Varying an antibody against a PRC-barrel domain-containing protein

The surface that this antibody Fv covered on its target, a PRC-barrel domain-containing protein, centred on a loop rich in hydrophobic residues, flanked by charged strands and helical lysines.

Target sequence: MSDNIWGYQETSGHAAGADLIGYKVEATDGHIGKVDKHSDEVDSAYLVVDTGVWIFGKHVLLPAGTVQSIDADEQKIFVNLTKEQIKESPEFDKDKHVGDTGYHQQVGEYYNRNRSA

Starting antibody: VH: EVQLQESGPSLVKPSQTLSLTCSVTGDSVTSDIYSWIRKFPGNKLEYMGYIFWDGSIYYHPSLKSRISITRDTSKNQYYLQLNSVTTEDTATYYCARDDEEYWGQGTSVTVSS VL: DIVLTQSPATLSVTPGDSVSLSCRASQSVGGFIHWYQQKSHESPRLLIKYDDELNSGIPSRFSGSGSGTDFTLSINSVETEDFGMYFCQQSKYYPQTFGGGTKLEIK

Computed backbone of the complex, before any changes:
């Protein structure tokens, strides 16, 4: 069985077709931002998270496989990452990288090496 | 626990450079975002700028021509320089970390001849 | 710059009263409003983060609410230690900005 970081884990509680925009995103050690956009495409699912000024006004892209759980009642998404792991991730440019296969490969390799699972 | 403490002169003459130090304990100055904030008479707070864990820096646009933020990782300190001060720079100066959850005690600086 | 307008400028109350402090933003900053308390001769103290999350160690009589451009700090049953200045702050856009503050004082 191959793990694909670009897919939600079965234990995450992700419901097909759920609208996650606006959900708060929580690392293991604190808040990181809220969902600005997401994609549920097979083998390419991810969240784009608005971090406010935390990463110089930039967004971050989190592959769906980094999601540990989704709490629809509280509208929160918990990722199995620390704030430091997200700070050190490959810089995301939302205007340039969303459809960029090179960036997706780079960020996928980063999180495969650095997630707690 | 994380603690921050500002140090520097309490009185600076107009046209001189204000230099402040923030000493950090309980955390590395390279492991998070560290900032300088000031509070004017009349209770207005102004975010001056900050230094990122990788050494990148952001400055408030109104200060960009005369502000410098630097750090010394071997001393676990970061610094503020504000050039060409005027009496309007009279304020209490704070250093702070990460979501401004940790603040120094503040240091009162008067700019006066 | 994002302007945060706090009202009222001063709020005079008796201990035991419940109060609401307003912060209005010139643009949408929902998800990124924080509230601070500052007493005389002390550093600001973070009360509420990200609109509505109570900071660790802060009494539950404090709460935050709001979205978009309108935000409220509520204090249920004000205690004598609550008197002081209250600031909202936005962290969505550079430069980060603070509101002008509300002074909570004893009647």
């Amino acid at each position: 069985m191959s793990d694909n970081i670009w897919g939600y884990q079965e234990t995450s509680g992700h419901a097909a077709g759920a609208d996650l925009i606006g959900y708060k995103v929580e690392a293991t050690d604190g808040h990181i931002g809220k969902v600005d956009k997401h994609s549920d495409e097979v083998d390419s699912a991810y969240l784009v998270v608005d971090t406010g000024v935390w990463i110089f006004g930039k967004h971050v892209l989190l592959p769906a496989g980094t999601v540990q759980s989704i709490d629809a009642d509280e509208q929160k998404i918990f990722v199995n990452l620390t704030k430091e792991q997200i700070k050190e991730s490959p810089e995301f440019d939302k205007d340039k990288h969303v459809g960029d296969t090179g960036y997706h490969q780079q960020v996928g390799e980063y999180y495969n090496r650095n997630r707690s699972a | 626990e994380v603690q921050l403490q500002e140090s520097g002169p309490s009185l600076v003459k107009p046209s001189q450079t204000l230099s402040l130090t923030c000493s950090v304990t309980g955390d590395s100055v390279t492991s998070d975002i560290y900032s300088w904030i000031r509070k004017f008479p009349g209770n207005k707070l102004e975010y001056m700028g900050y230094i990122f864990w990788d050494g990148s820096i952001y400055y408030h646009p109104s200060l960009k021509s005369r502000i410098s933020i630097t750090r010394d990782t071997s001393k676990n300190q970061y610094y503020l320089q504000l050039n060409s001060v005027t009496t309007e720079d009279t304020a209490t100066y704070y250093c702070a970390r990460d979501d401004e959850e940790y603040w120094g005690q503040g240091t009162s600086v008067t700019v006066s001849s | 710059d994002i302007v945060l307008t706090q009202s009222p400028a001063t709020l005079s109350v008796t201990p035991g009263d419940s109060v609401s402090l307003s912060c209005r933003a010139s643009q949408s900053v929902g998800g990124f409003i924080h509230w601070y308390q500052q007493k005389s001769h002390e550093s600001p103290r973070l009360l509420i983060k990200y609109d509505d999350e109570l900071n660790s160690g802060i009494p539950s009589r404090f709460s935050g609410s709001g979205s978009g451009t309108d935000f409220t700090l509520s204090i249920n049953s004000v205690e004598t230690e609550d008197f002081g200045m209250y600031f909202c702050q936005q962290s969505k856009y550079y430069p980060q900005t603070f509101g002008g503050g509300t002074k909570l004082e004893i009647k």

All structures and effects on binding came from computational prediction, not measurement. Heavy- and light-chain residues carry the prefixes H: and L:, target residues carry none, and numbering is sequential along each chain. Each variant was compared with the parent, the best design so far, and its replacements were kept only if it ranked better.

The first variant, H:p.Asp98Ala with L:p.Asp52Pro, removed salt bridges to Lys83 and Lys24, respectively. It ranked far worse. No reliable binding position emerged, perhaps because both lysines lost partners or because proline distorted CDR-L2.

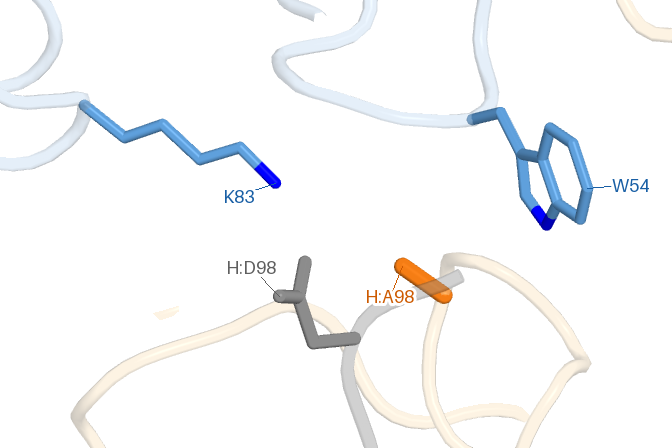
H:p.Asp98Ala near Trp54 and Lys83, with the old side chain gray, the new one orange and target residues blue. Throughout, dashed lines are the polar contacts of just the one model drawn; the text counts only contacts that most of the models share.

Next came H:p.Asp99Leu, L:p.Glu53Arg and L:p.Ser91Glu. H:Asp99 had no lasting contact, L:Glu53 paired with Lys24 near Glu26, and L:Ser91 shared a backbone hydrogen bond with Val53. The modelled interaction got much weaker. The complex was uncertain, but arginine may have repelled Lys24, or glutamate crowded the loop.

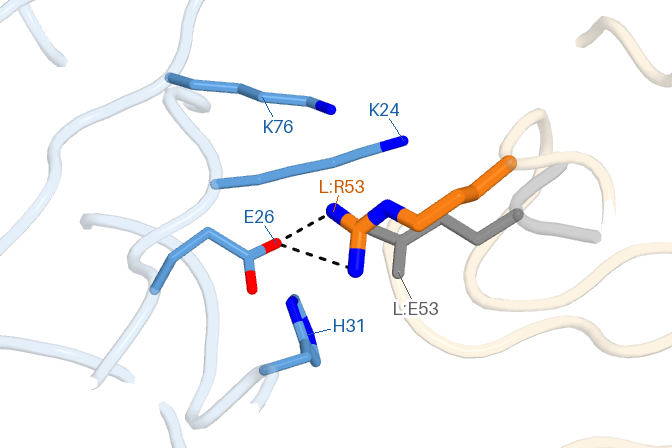
L:p.Glu53Arg among Lys24, Glu26, His31 and Lys76.

H:p.Trp53Tyr and L:p.Lys92Tyr replaced a ring lying against Trp54 and Lys87 and a lysine paired with Asp50. This was computed to be unfavorable. Without a dependable structure, the smaller ring and the missing charge both remained suspects.

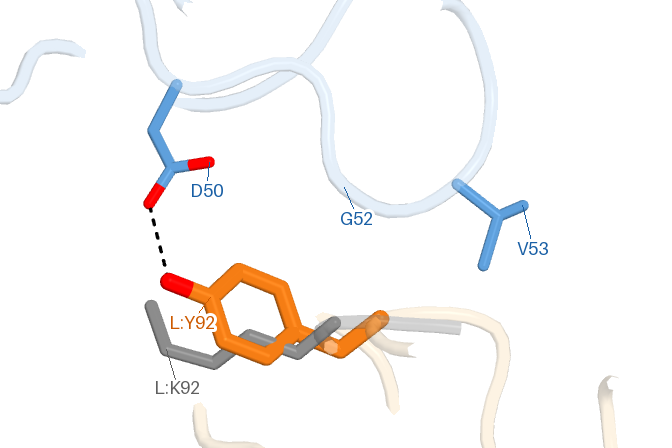
L:p.Lys92Tyr beside Asp50, Gly52 and Val53.

H:p.Phe52Met and L:p.Lys92Leu altered a ring touching Trp54 and Phe56, plus the same partner of Asp50. The pair ranked far worse and could not be placed reliably. Both variants lacking L:Lys92 had suffered, suggesting that its salt bridge mattered, though neither isolated it.

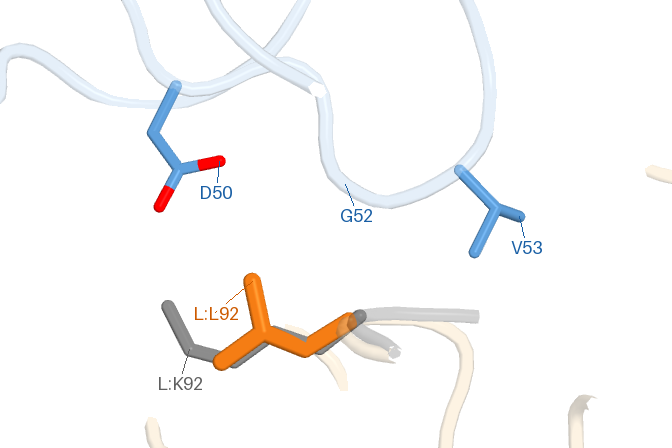
L:p.Lys92Leu beside Asp50, Gly52 and Val53.

L:p.Tyr94Phe removed the hydroxyl from a CDR-L3 residue that hydrogen-bonded to the Val53 backbone and rested against Val53, Phe56 and Gly57. The modelled interaction got stronger, and this became the parent. The ring kept its packing, while H:Trp53 gained contact with Ile55. The hydroxyl's bond may not have repaid the cost of shedding water in this hydrophobic spot.

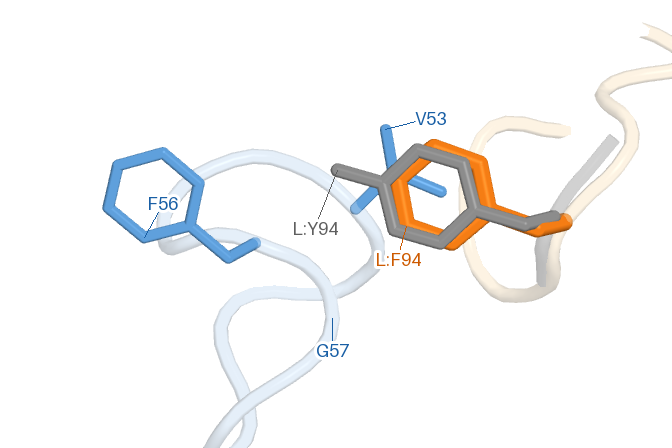
L:p.Tyr94Phe with Val53, Phe56 and Gly57.

H:p.Asp54Gly, L:p.Phe32Tyr and L:p.Ser91Thr changed, respectively, a contact with Phe56, a ring spanning Gly33, Lys34 and Asp50 through Gly52, and the backbone partner of Val53. They were expected to hurt greatly. No trustworthy arrangement was found; possibly the extra light-chain bulk fitted poorly against the loop.

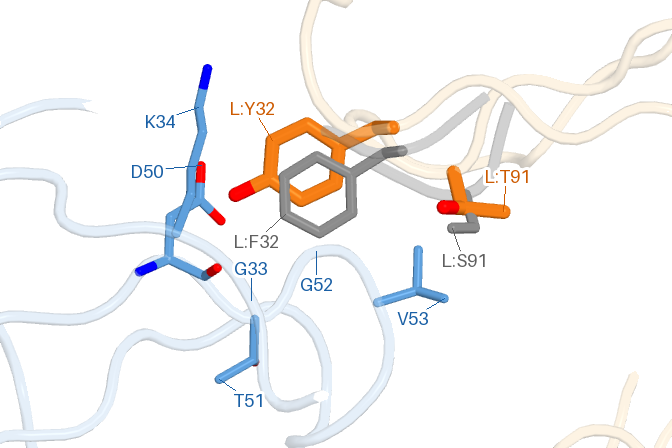
L:p.Phe32Tyr and L:p.Ser91Thr, laid onto the parent's pose, near Lys34, Asp50 and Val53.

Another variant combined H:p.Asp54Trp, L:p.Tyr50Glu and L:p.Tyr93Phe. H:Asp54 touched Phe56, L:Tyr50 lay against His31 with a backbone hydrogen bond to Lys24, and L:Tyr93 grazed Val53. It ranked worse. L:Glu50 kept both contacts and added a hydrogen bond to His31, and L:Phe93 still grazed Val53. However, H:Trp54 hardly reached Phe56 and H:Trp53 lost Ile55, so poorer packing may have outweighed the new bond.

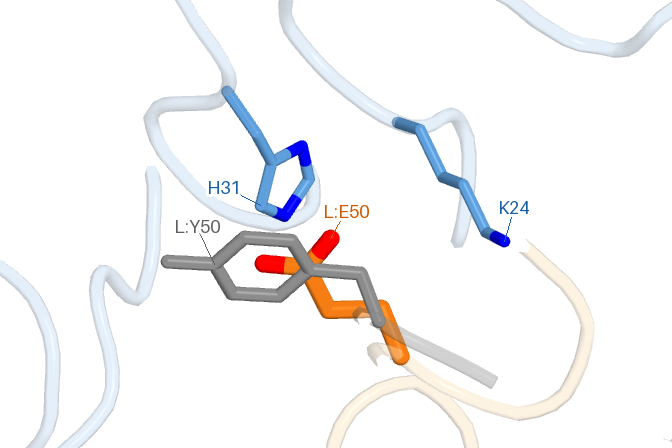
L:p.Tyr50Glu beside Lys24 and His31.

H:p.Ser56Lys and L:p.Glu53Asp replaced a serine brushing Phe56 and a glutamate near the similarly charged Glu26. Computed to be favorable, both were carried forward. H:Lys56 formed a salt bridge with Glu91 and, with H:Tyr58, packed against Phe56 as H:Trp53 and H:Asp54 left it. The shorter L:Asp53 made no consistent contact. Either the new heavy-chain contacts or reduced repulsion could have helped.

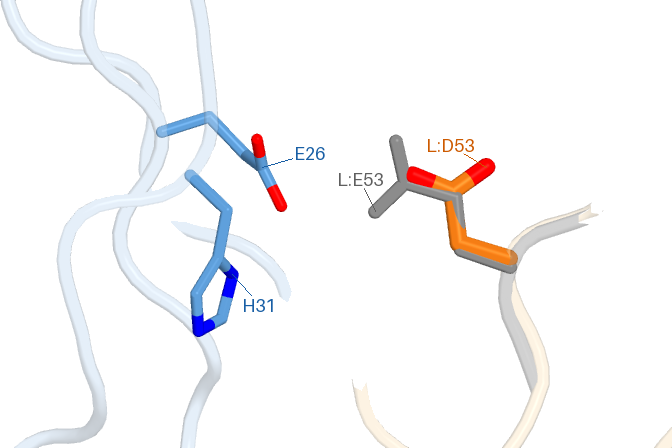
L:p.Glu53Asp near Glu26 and His31.

H:p.Phe52Ser, L:p.Asp52Lys and L:p.Gln96Leu changed the partners of Phe56, Lys24 and Val53, respectively. The modelled interaction got weaker. The antibody sat differently, with H:Ser52 disengaged, L:Lys52 skimming Asp95 and L:Leu96 against Trp54. Losing a ring and reversing a charge probably undermined the original placement.

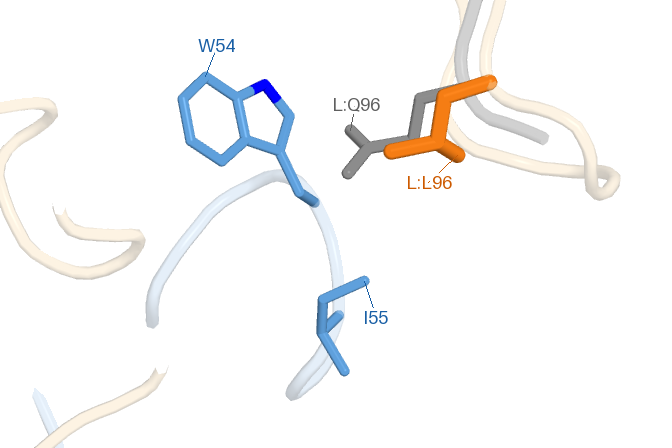
L:p.Gln96Leu near Trp54 and Ile55, with the parent laid onto the new pose.

H:p.Trp53Val, H:p.Lys56Tyr and H:p.Asp99Trp followed. H:Trp53 touched Trp54, Ile55 and Lys87, H:Lys56 engaged Phe56 and Glu91, and H:Asp99 had no regular partner. This variant ranked far worse. H:Val53 only grazed Lys87, which lost its hydrogen bond to H:Ser31, and H:Tyr56 kept Phe56 but not Glu91. New packing of H:Trp99 against Trp54 apparently could not compensate.

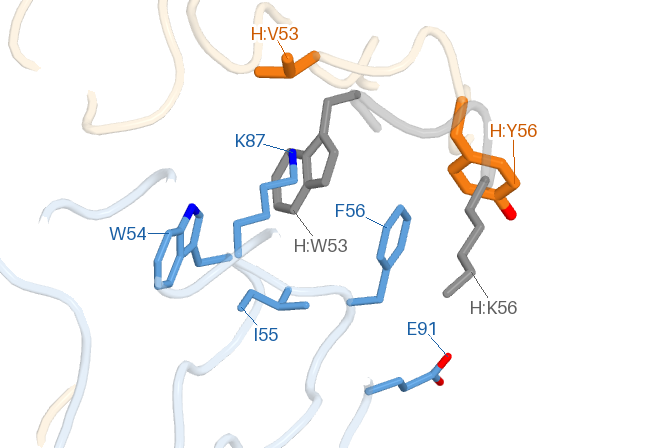
H:p.Trp53Val and H:p.Lys56Tyr with Trp54, Ile55, Phe56, Lys87 and Glu91.

H:p.Phe52Asn and L:p.Phe94Tyr changed rings that both touched Phe56, the latter also meeting Val53 and Gly57. The combination was expected to hurt. H:Asn52 still reached Phe56, but L:Tyr94 merely brushed Val53, consistent with the earlier preference for phenylalanine, although asparagine may have contributed.

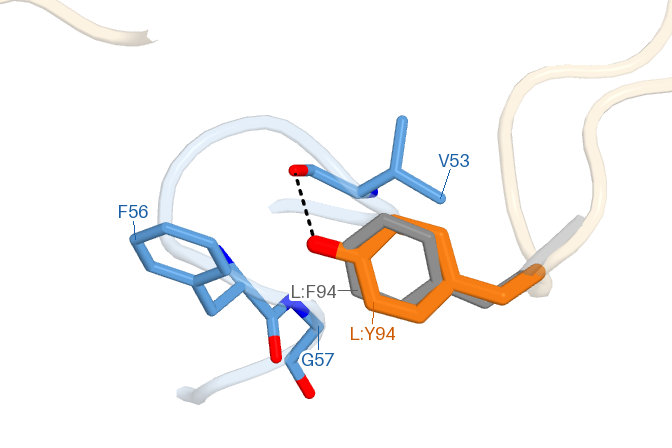
L:p.Phe94Tyr with Val53, Phe56 and Gly57.

L:p.Tyr50Arg and L:p.Asp52Leu removed the ring against His31 and an acid paired with Lys24. They were computed to be strongly unfavorable. The geometry was unresolved, but a more positive CDR-L2 plausibly suited Lys24 poorly.

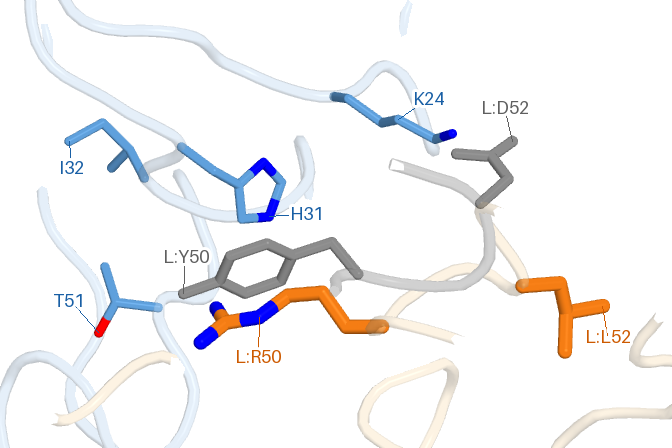
L:p.Tyr50Arg and L:p.Asp52Leu near Lys24 and His31.

L:p.Tyr50Asp, L:p.Ser91Thr and L:p.Phe94Leu altered the neighbour of Lys24 and His31, the backbone partner of Val53, and the ring over Val53, Phe56 and Gly57. The result ranked worse. Both backbone hydrogen bonds survived, but L:Asp50 lost His31 and L:Leu94 lost Gly57, suggesting that smaller side chains covered the surface less well.

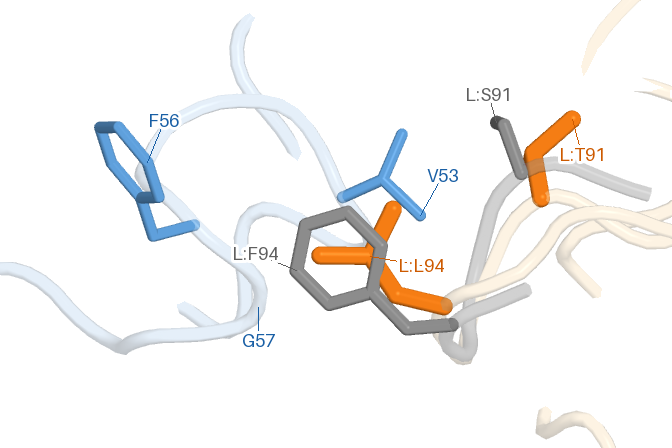
L:p.Phe94Leu and L:p.Ser91Thr with Val53, Phe56 and Gly57.

H:p.Asp32Glu, H:p.Phe52Tyr and L:p.Gln96Glu replaced residues that grazed Lys87, lay against Phe56 and touched Val53, respectively. The modelled interaction got stronger, giving a new parent. H:Tyr52 retained Phe56 and added a hydrogen bond to the Val53 backbone, while both glutamates kept their predecessors' contacts. That bond was a plausible cause, though it was never tested alone.

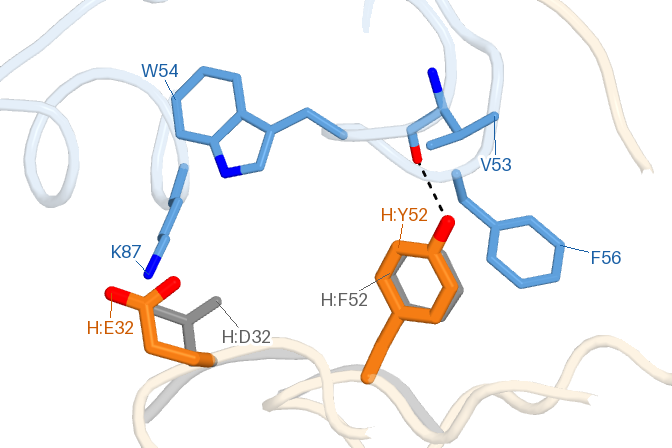
H:p.Phe52Tyr and H:p.Asp32Glu with Val53, Trp54, Phe56 and Lys87.

In CDR-H3, H:p.Asp98Glu and H:p.Asp99Pro changed one aspartate that now only skimmed Val53 and another with no stable contact. They were expected to help and were kept. H:Glu98 still skimmed Val53 and H:Pro99 lightly met Trp54 and Lys83, which explained little. Elsewhere, H:Glu32 gained a hydrogen bond to Trp54 and L:Phe94 lost Gly57, so the benefit may have come indirectly from a reshaped loop.

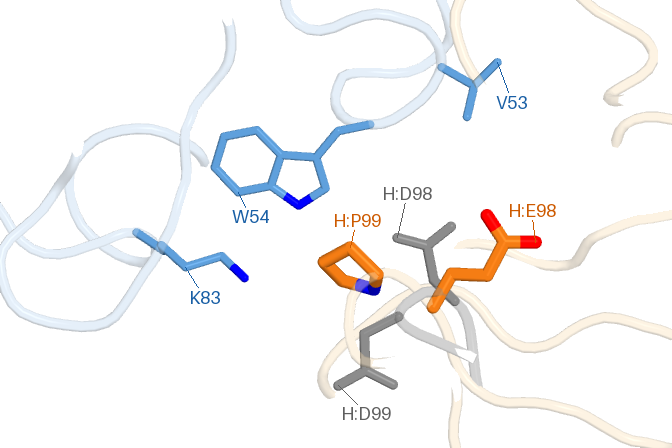
H:p.Asp99Pro and H:p.Asp98Glu near Val53, Trp54 and Lys83.

This variant was the overall best, ranking far better than the start, with a confidently predicted interface. It carried H:p.Asp32Glu, H:p.Phe52Tyr, H:p.Ser56Lys, H:p.Asp98Glu, H:p.Asp99Pro, L:p.Glu53Asp, L:p.Tyr94Phe and L:p.Gln96Glu.

Final antibody: VH: EVQLQESGPSLVKPSQTLSLTCSVTGDSVTSEIYSWIRKFPGNKLEYMGYIYWDGKIYYHPSLKSRISITRDTSKNQYYLQLNSVTTEDTATYYCAREPEEYWGQGTSVTVSS VL: DIVLTQSPATLSVTPGDSVSLSCRASQSVGGFIHWYQQKSHESPRLLIKYDDDLNSGIPSRFSGSGSGTDFTLSINSVETEDFGMYFCQQSKYFPETFGGGTKLEIK

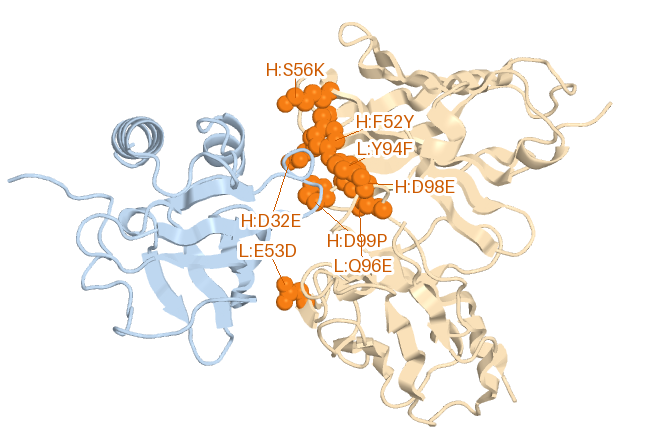
The final complex, with the target pale blue, the antibody pale orange and side chains differing from the start as orange spheres.

Overall, the predictions favored aromatic cover of the target loop from Asp50 to Phe56, supplied by H:Tyr52, H:Trp53, H:Tyr58, L:Phe32 and L:Phe94, with support from H:Ile33 and H:Lys56. Only the preference for phenylalanine over tyrosine at L:94 was isolated. The small L:Ser91 held the Val53 backbone, and the ring of L:Tyr50 covered His31.

Around that core, they favored complementary charges: H:Glu32 for Lys83 and Lys87, L:Asp52 for Lys24, and L:Lys92 for Asp50. Some pairings shifted between models, as L:Asp53 finally bridged Lys24 and Lys76 despite nearby Glu26, and H:Lys56 no longer paired with Glu91. Although the evidence came from combined replacements, the predictions argued against shrinking the interface rings, removing L:Asp52 or L:Lys92, and placing positive charge near Lys24.